# Supplementary Note: Side-Chain Swaps in a Nanobody Against Photosynthetic Protein Synthase I

## Starting design and target site

The target is photosynthetic protein synthase I from Vibrionaceae; the sequence below may be one domain of it. The binder is a nanobody of 121 residues. Numbers run sequentially along each chain as shown, so the nanobody positions do not follow an antibody numbering scheme.

Target sequence: MKVKILVLAAALLAGLGARYAVDHFEEPKTAAVSNFALETGSSPMNLFDANDERVRVVYFGYTHCPDVCPTSLAILAASLKSLPEDTLQAIRPVFITLDPKRDTPDAAKEYAGYFHPMIEGGSGSEDTINALAKKYGVLYQVTELEDSAMEYAVDHSSYFYFLSPEGALLEKVPHTLNPNMVSDAIFRLTETATQ

Starting nanobody: QVQLVESGGGLVQAGGSLRLSCAASGYTFSIGLMGWFRQAPGKEREGVAAMLLKVDFPLYADSVKGRFTISRDKGKNTVYLQMDSLKPEDTATYYCAAGSSGLRPEYMKQWGQGTQVTVSS

In silico complex, binder last:
């Protein structure tokens, strides 16, 4: 009787542990972080580099997005304009496309730059973008547009992802029209008692 | 349907200024962006400046930053382009457009008829 209960409890704990590992398993923390081959313009982006201690403020979108992406990037730009210089030097704002077929590294860089000169714009192969989106749970789906000048739209979750230099997810801030929600998260994550 | 009417073009000497206006009529609040594009003879149409209407955020092409200013009058559904320090290379037909996707002409859904800007040296 006690052995059957112990076996059932062990199986339950193993099942919960496996489910927790699957649900919260970050891709192998070492190789996957270093191997996202992203480009900005004609240069490697090197999004995850432990020698670059800045907090990454990442927005996933695409250049053909009609409303939410440009609004979110405008809000990010407004937040950046309100920050003191020492805080700005502690962050690395980045736009990553979910639509690499249409958004080349040059297109992504140009698009991000329209909003603020600090915002980097990145693209990569479809496999690279899919792996990166999967790592952070960025849900996106391509939907063809029937009577549109656009060939298709990309439906996606809209968050600002705050990442450590090694690629750990520190915080998510949902799409907002209030720049203070973004700047407050920046202050929280860069306030290292260094001033 | 949205109808866009430009005005304010003309001939000006280099270093001079012009102000373009674009009045929108028959529009709905579904328009996310209004802006200005230009096309010189023998060249492709290119984005100049646009306004994200929901947040009043201006976008500028690098070639015009610091010289051109886009603004809007919410009460009149009108967008303005103040063009200062004009150069001969700014000579083009300037089109008002409404749509999305920043400064990319292929994603504009409505176009004005255009107004000529000529900058003489």
């Amino acid at each position: 009787m006690k052995v059957k209960i112990l076996v059932l409890a062990a199986a339950l704990l193993a099942g919960l542990g496996a489910r927790y590992a699957v649900d919260h398993f970050e891709e192998p923390k070492t190789a996957a972080v270093s191997n996202f081959a992203l480009e900005t313009g004609s240069s490697p982006m090197n999004l995850f580099d432990a020698n670059d201690e800045r907090v990454r403020v990442v927005y996933f979108g695409y250049t053909h997005c009609p409303d939410v992406c440009p609004t979110s990037l405008a809000i990010l730009a407004a937040s950046l304009k309100s920050l003191p210089e020492d805080t700005l030097q502690a962050i690395r704002p980045v736009f990553i496309t979910l639509d690499p077929k249409r958004d080349t590294p040059d297109a992504a860089k140009e698009y991000a730059g329209y909003f603020h000169p600090m915002i980097e714009g990145g693209s990569g192969s479809e496999d690279t973008i899919n792996a990166l989106a999967k790592k952070y749970g960025v849900l996106y789906q391509v939907t063809e547009l029937e009577d549109s000048a656009m060939e298709y739209a990309v439906d996606h979750s809209s968050y600002f992802y705050f990442l450590s230099p090694e690629g750990a997810l520190l915080e998510k801030v949902p799409h907002t029209l209030n720049p203070n929600m973004v700047s407050d998260a920046i202050f929280r994550l860069t306030e290292t008692a260094t001033q | 349907q949205v109808q866009l009417v430009e005005s304010g073009g003309g001939l000006v000497q280099a270093g001079g200024s012009l102000r373009l206006s674009c009045a929108a009529s028959g529009y709905t609040f579904s328009i996310g962006l209004m802006g200005w594009f230009r096309q010189a003879p023998g060249k492709e149409r290119e984005g100049v400046a646009a306004m994200l209407l929901k947040v009043d955020f201006p976008l500028y092409a690098d070639s015009v930053k610091g010289r051109f200013t886009i603004s809007r009058d919410k009460g009149k559904n009108t967008v303005y382009l103040q063009m200062d320090s004009l150069k001969p290379e700014d000579t083009a037909t300037y089109y008002c457009a409404a749509g999305s996707s920043g400064l990319r002409p292929e994603y504009m859904k409505q176009w004005g008829q255009g107004t000529q800007v000529t900058v003489s040296s």

The structures are computed models, and whether a swap strengthens, weakens or preserves binding is also judged by computation, not by measurement. Whether any of these designs binds in reality is unknown.

In the starting design, CDR2 supplies four contacts. Leu52 rests on the target's Pro70, Lys54 forms a salt bridge with Asp67 and also touches Leu177, Phe57 sits against Ala74, Ala77 and Phe115, and Leu59 meets Tyr114 and Phe115. CDR3 supplies the rest: Ser100 lies on Pro66, Ser101 hydrogen-bonds to the backbone of Thr63 and rests on His64, Leu103 meets Tyr114, and Tyr107 covers His64. Each mutant below is built on the parent, the best design so far, and replaces it only if it is predicted to do better.

## CDR2 at the alanine helix, with CDR3 position 104

V55Q + F57M + R104N makes binding much weaker, according to the prediction, and the parent stays as it is. In the parent, Val55 makes light contact with the target's Thr71, Ala74 and Leu177, Phe57 sits against Ala74, Ala77 and Phe115, and Arg104 only grazes Ala107 and Glu110. The mutant is not placed with any confidence, so its new contacts cannot be read. Loss of the aromatic ring at position 57 may contribute, but the three swaps are not separated.

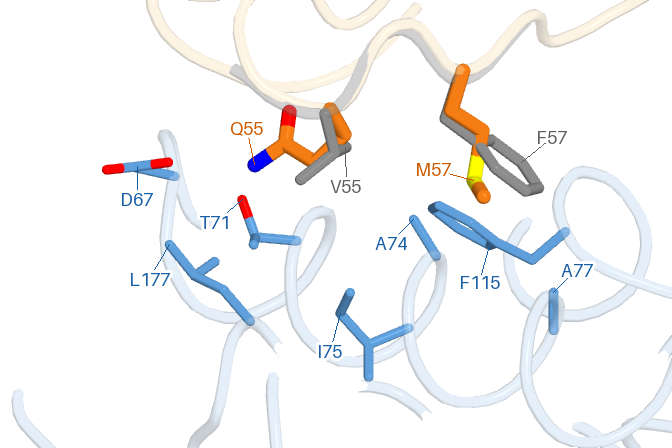
F57M and V55Q laid onto the parent's pose near target Ala74, Ala77 and Phe115, with old side chains gray, new ones orange and target residues blue. Only one of the repeated predictions is pictured each time, with dashes for its possible hydrogen bonds; some don't hold up in repeat predictions, and the text doesn't count them.

## CDR1 and CDR3 around the His64 loop

It is through G32H + R104K + Y107L that the binder is next modified, and its predicted affinity for the target rises. This mutant becomes the parent. Gly32, in CDR1, has no steady contact with the target, whereas His32 rests against Asp67. Lys104 exchanges Arg104's faint touch on Ala107 and Glu110 for an equally faint one on Thr63, and Leu107 keeps Tyr107's contact with His64. The extra contact from His32, a polar residue beside a charged one, may help, though no single swap can be credited.

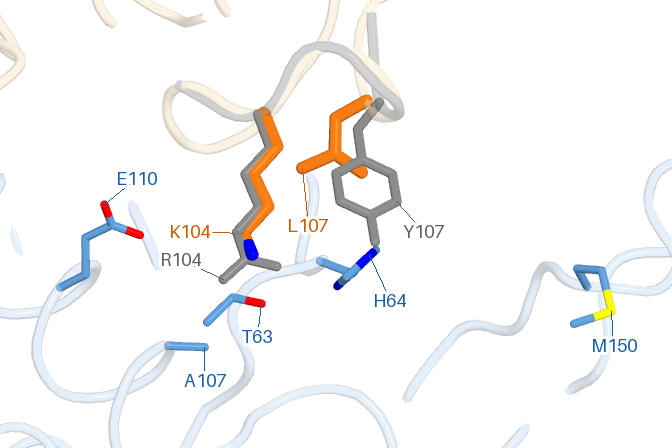
Y107L and R104K near target Thr63, His64, Ala107, Glu110 and Met150.

Entry S101G + G102A — predicted effect: strongly favorable for binding. The mutant is the new parent. Ser101 had hydrogen-bonded to the backbone of Thr63 and Cys65 while resting on His64; Gly101 instead makes a backbone-to-backbone hydrogen bond with Pro66. Ala102 settles on Tyr111, which Gly102 merely brushed. Elsewhere, Tyr60 gains a backbone-to-backbone hydrogen bond with Tyr114, Lys65 gains one to the backbone of Gly113, and Lys104 now rests on Thr63. Lys54 gives up Leu177 but keeps its salt bridge. Small residues at 101 and 102 probably leave room for these backbone contacts.

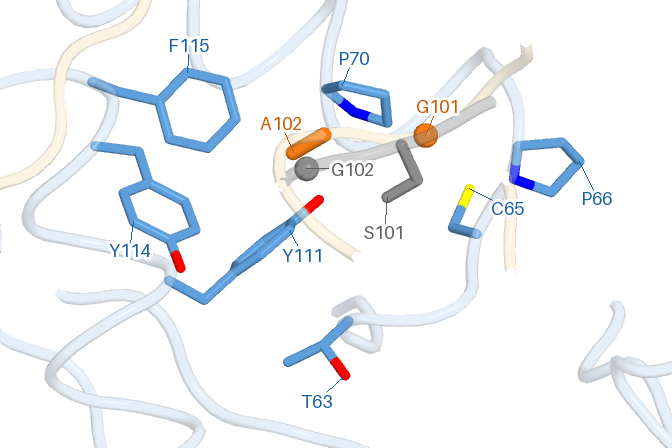
S101G and G102A near target Thr63, Cys65, Pro66, Tyr111 and Tyr114.

## Phe57 and the middle of CDR3

With F57M + L107I, binding is predicted to weaken greatly, and the parent is kept. Met57 still touches the target's Ala74 and Phe115 but no longer reaches Ala77. Ile107 holds the same two partners as Leu107, His64 and Met150. The backbone hydrogen bond between Tyr60 and Tyr114 disappears. Because the contacts at 107 are unchanged, the missing aromatic ring at 57 is the likelier cause, although the pair was not tested apart.

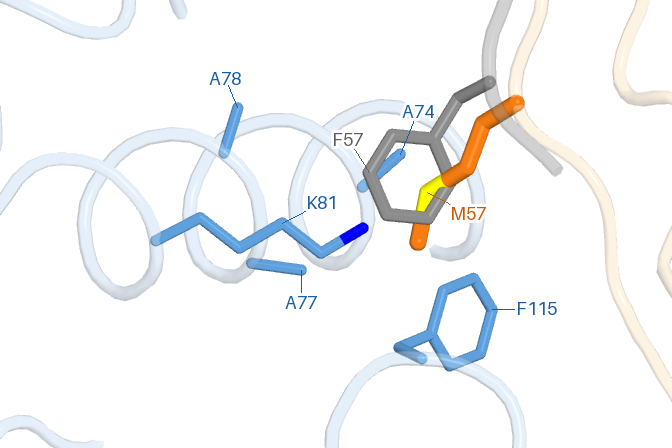
F57M near target Ala74, Ala77, Ala78, Lys81 and Phe115.

G101Y + A102Y is expected to make binding much weaker, so the parent again stands. Tyr101 rests on His64, Cys65 and Pro66 but loses Gly101's backbone hydrogen bond with Pro66. Tyr102 spreads over Thr63, Tyr111 and Tyr114. Lys104 leaves Thr63 for a salt bridge with Glu110, and the hydrogen bonds from Tyr60 and Lys65 are both lost. The new side chains touch more of the target, yet their bulk may be what displaces the hydrogen bonds.

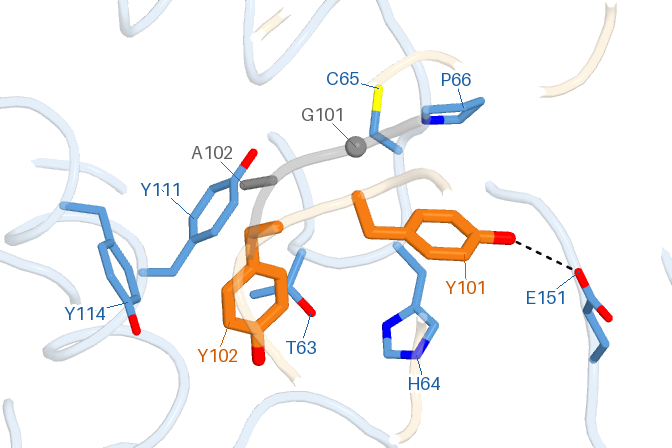
G101Y and A102Y near target Thr63, His64, Cys65, Pro66, Tyr111 and Tyr114.

K54E + F57Q + S100D + L103V modifies the binder at four places, and its predicted affinity for the target falls sharply. The parent is retained. There, Lys54 pairs with Asp67, Phe57 covers Ala74, Ala77 and Phe115, Ser100 rests on Pro66, and Leu103 meets Tyr114. The mutant has no reliable pose to compare. One likely problem is charge: Glu54 would bring a second negative group toward Asp67. How much each of the four swaps costs remains open.

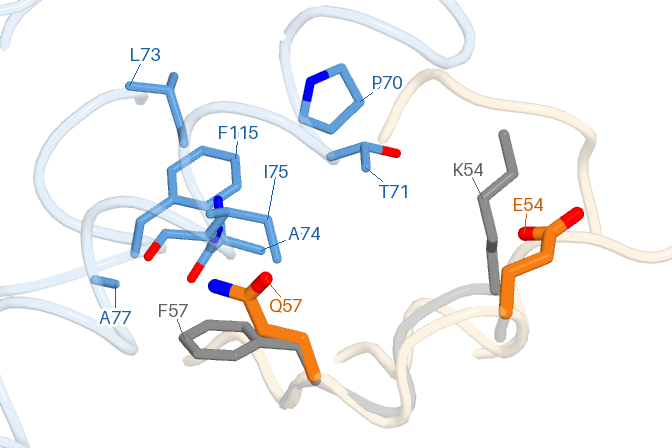
F57Q and K54E laid onto the parent's pose near target Pro70, Thr71, Ala74, Ala77 and Phe115.

## The interface edge: positions 55, 104 and 106

Entry F29S + V55L + K104L + E106K — predicted effect: favorable for binding. It becomes the parent. Position 29, in CDR1, has no steady contact before or after. Val55 only skims Thr71, Ala74, Ile75 and Leu177, while Leu55 sits firmly on Thr71 and Ile75. Leu104 keeps Lys104's contact with His64 but not the one with Thr63. Glu106 gives up a hydrogen bond to His64, and Lys106 rests on Ala149 instead. The larger hydrophobic side chain at 55 plausibly helps beside Ile75, but the four swaps arrive together.

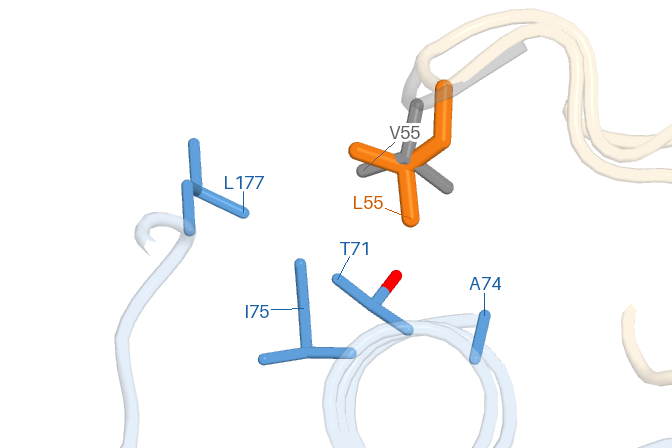
V55L near target Thr71, Ala74, Ile75 and Leu177.

With H32S + A102G + L104R, binding is predicted to weaken, and the parent is unchanged. Ser32 loses Asp67 and only grazes Pro66. Gly102 has slight contact with Pro70, Tyr111 and Tyr114, where Ala102 rested properly on Tyr111. Arg104 moves from His64 to Thr63 and forms a salt bridge with Glu110. Lys106 shifts from Ala149 to His64, and Leu55 loses Ile75. The new salt bridge apparently does not repay the contacts given up around it.

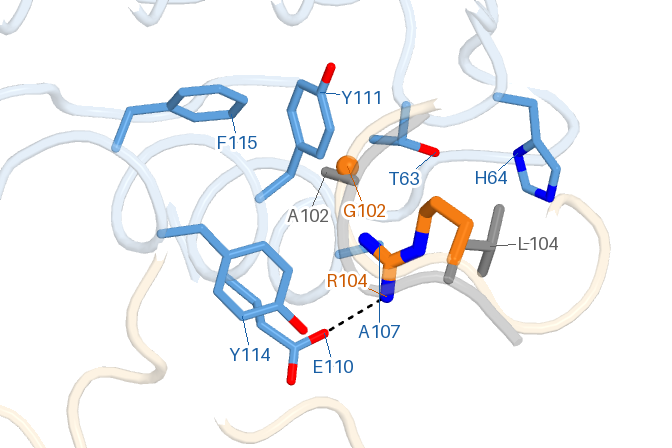
L104R and A102G near target Thr63, His64, Glu110, Tyr111 and Tyr114.

A102G + L103P + K106D + L107F makes binding much weaker in the computed ranking, leaving the parent in place. Gly102 again has only slight contact with Tyr111, along with Thr63 and Cys65. Pro103 still meets Tyr114, Asp106 trades Ala149 for a faint touch on His64, and Phe107 adds Thr63 and Cys65 to His64 and Met150. The backbone of Gly47 gains a hydrogen bond to Tyr114, while Leu55 loses Ile75. The missing methyl group at 102 may matter, as this mutant and the previous one both lack it.

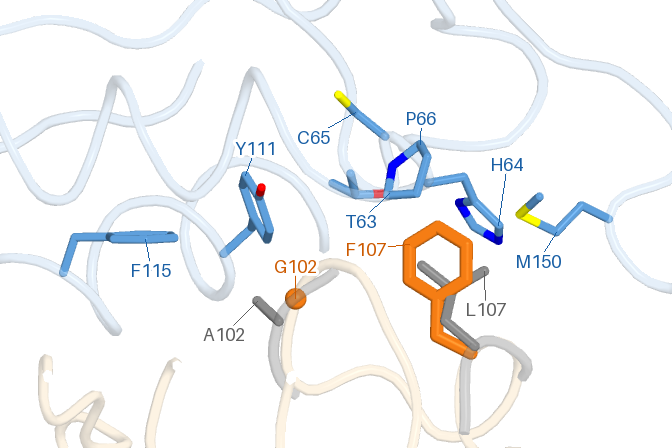
L107F and A102G near target Thr63, His64, Cys65, Tyr111 and Met150.

## The hydrophobic contacts of CDR2

It is through F57L + G101T + L104V + L107Q that the binder is modified here, and its modelled affinity for the target falls steeply. The parent remains. Its Phe57 covers Ala74, Ala77 and Phe115, Gly101 makes the backbone hydrogen bond with Pro66, Leu104 rests on His64, and Leu107 meets His64 and Met150. The mutant's pose is too uncertain to interpret. Leu57 is hydrophobic but not aromatic, which may be part of the cost.

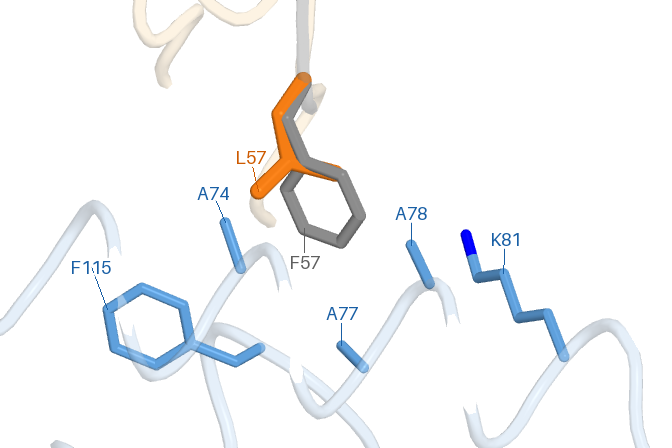
F57L laid onto the parent's pose near target Ala74, Ala77, Ala78, Lys81 and Phe115.

Entry L52E + L59V — predicted effect: highly unfavorable for binding. The parent is kept. Leu52 rests on the target's Pro70, and Leu59 on Tyr114 and Phe115. Again the model does not settle on a trustworthy arrangement for the mutant. A charged Glu52 is probably a poor partner for nonpolar Pro70, though the shorter Val59 changes at the same time.

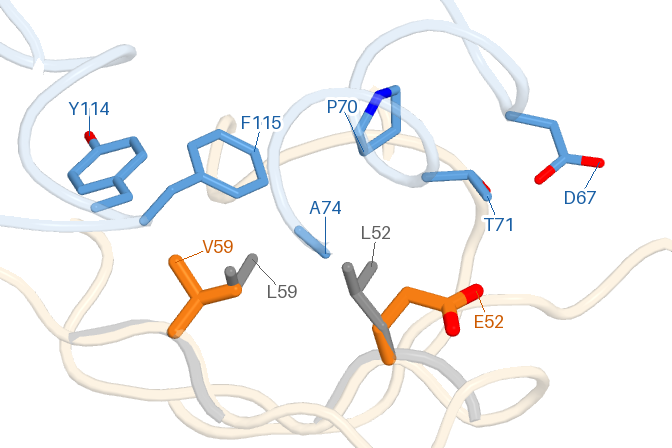
L59V and L52E laid onto the parent's pose near target Pro70, Tyr114 and Phe115.

With F57W + A102Y, binding is expected to weaken, and the parent holds. Trp57 keeps Ala74 and Ala77 and adds Ala78 and Lys81, but loses Phe115. Tyr102 extends from Tyr111 to Thr63 and Tyr114. Lys106 gains His64, while the hydrogen bond between Tyr60 and Tyr114 is lost. Trp57 is aromatic, so an aromatic ring alone seems insufficient; its larger size may suit the site less well than Phe57.

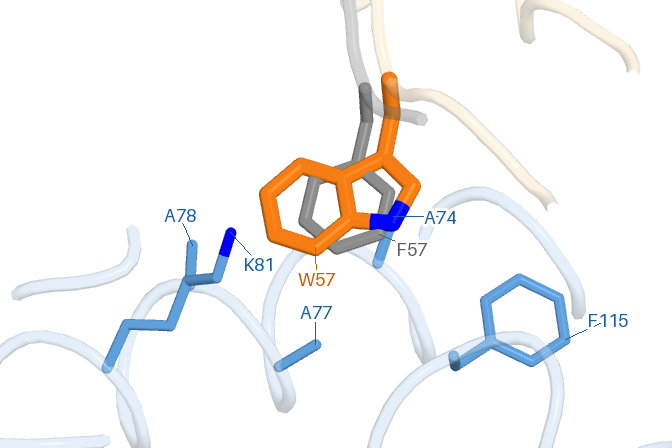
F57W near target Ala74, Ala77, Ala78, Lys81 and Phe115.

## CDR2 and CDR3 in combination

L52I + S100D + K106I makes binding no different, as far as the prediction can tell, and the parent is not replaced. Ile52 stays on Pro70, Asp100 stays on Pro66, and Ile106 keeps Ala149 while adding Met150. His32 loses its contact with Asp67. The main contacts survive, perhaps because Ile52 is as hydrophobic as Leu52 and similar in size.

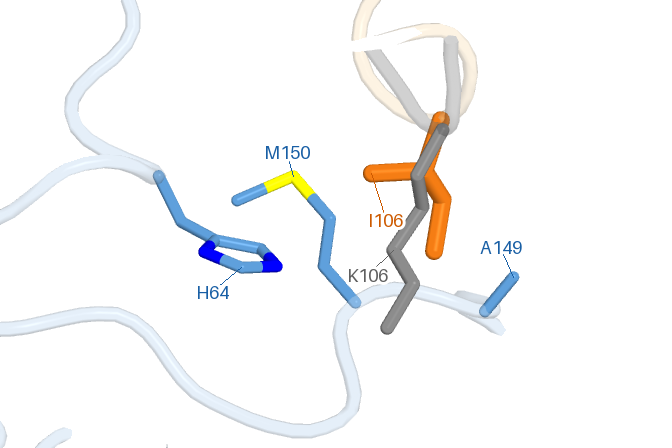
K106I near target His64, Ala149 and Met150.

K54T + G101L + L103Y alters one CDR2 and two CDR3 positions, and the binder's predicted affinity for the target falls by a wide margin. The parent stays. Lys54 had its salt bridge with Asp67, Gly101 its backbone hydrogen bond with Pro66, and Leu103 its contact with Tyr114. No dependable pose shows what replaces them. Thr54 carries no charge, so it cannot form the salt bridge, but the other two swaps may be just as costly.

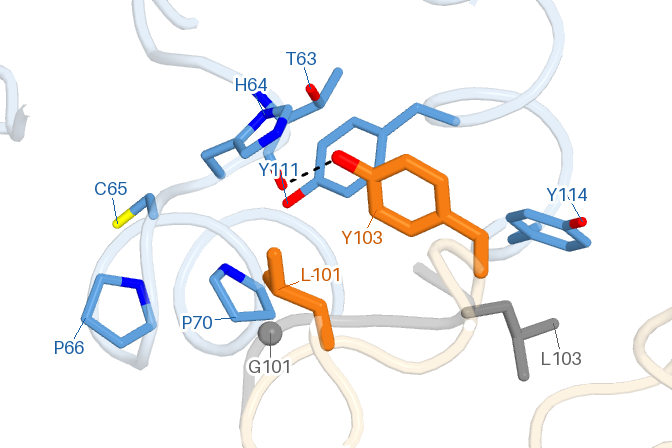
G101L and L103Y near target Thr63, His64, Cys65, Pro66, Tyr111 and Tyr114.

Entry L52F + A102N + L104Y + L107F — predicted effect: very unfavorable for binding. The parent is unchanged. It has Leu52 on Pro70, Ala102 on Tyr111, Leu104 on His64, and Leu107 on His64 and Met150. The mutant's placement is uncertain and all four swaps occur together, so the contacts do not explain the loss.

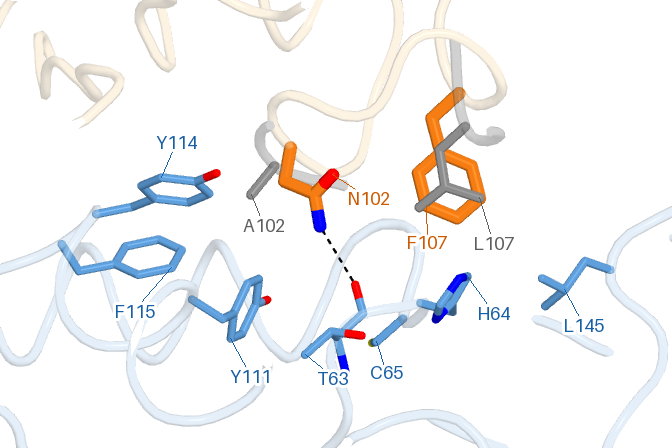
L107F and A102N near target Thr63, His64, Cys65, Tyr111, Tyr114 and Phe115.

## The best design and what the target wants

The best design overall is the parent that emerged from F29S + V55L + K104L + E106K. It is predicted to bind far better than the starting design, and its modelled interface is confident.

Final nanobody: QVQLVESGGGLVQAGGSLRLSCAASGYTSSIHLMGWFRQAPGKEREGVAAMLLKLDFPLYADSVKGRFTISRDKGKNTVYLQMDSLKPEDTATYYCAAGSGALLPKLMKQWGQGTQVTVSS

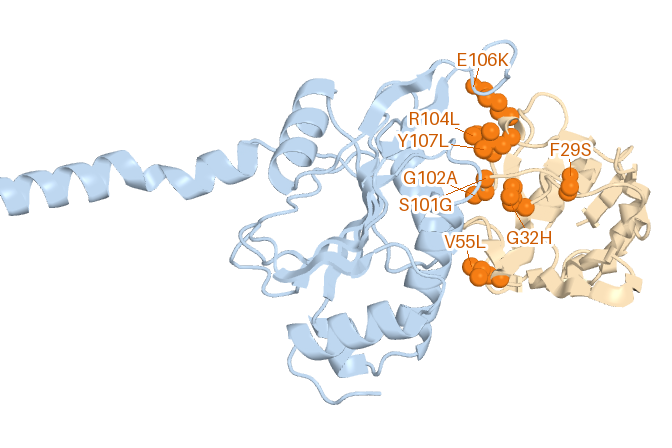
The whole final complex, with the target pale blue, the binder pale orange and the side chains that differ from the start as orange spheres.

The predictions favor a hydrophobic CDR2 with one positive charge. Phe57 belongs against Ala74, Ala77 and Phe115; Met, Gln, Leu and Trp all appear there only in weaker mutants, though always with other swaps. Lys54 suits Asp67, and both mutants lacking it fare much worse. Position 52 accepts Leu or Ile on Pro70, while Glu and Phe occur only in losing combinations. Leu55 and Leu59 complete this surface, on less evidence.

In CDR3, the predictions favor Gly101 for its backbone hydrogen bond with Pro66 and Ala102 for its contact with Tyr111. Larger residues at either position, or glycine at 102, are best avoided, with the caution that none was tested alone. Leu103 and Leu107 look worth keeping at Tyr114 and at His64 and Met150. Leu104 is part of the best design, but its own contribution is unresolved. Position 100 can be Ser or Asp, and 106 Lys or Ile, without a predicted penalty in the one mutant that kept the main contacts.

His32 is a weaker lesson, since its contact with Asp67 can vanish without a predicted loss. The framework hydrogen bonds from Tyr60 and Lys65 to the target's 113–114 stretch deserve protection: the mutants that lose them are all predicted to be weaker.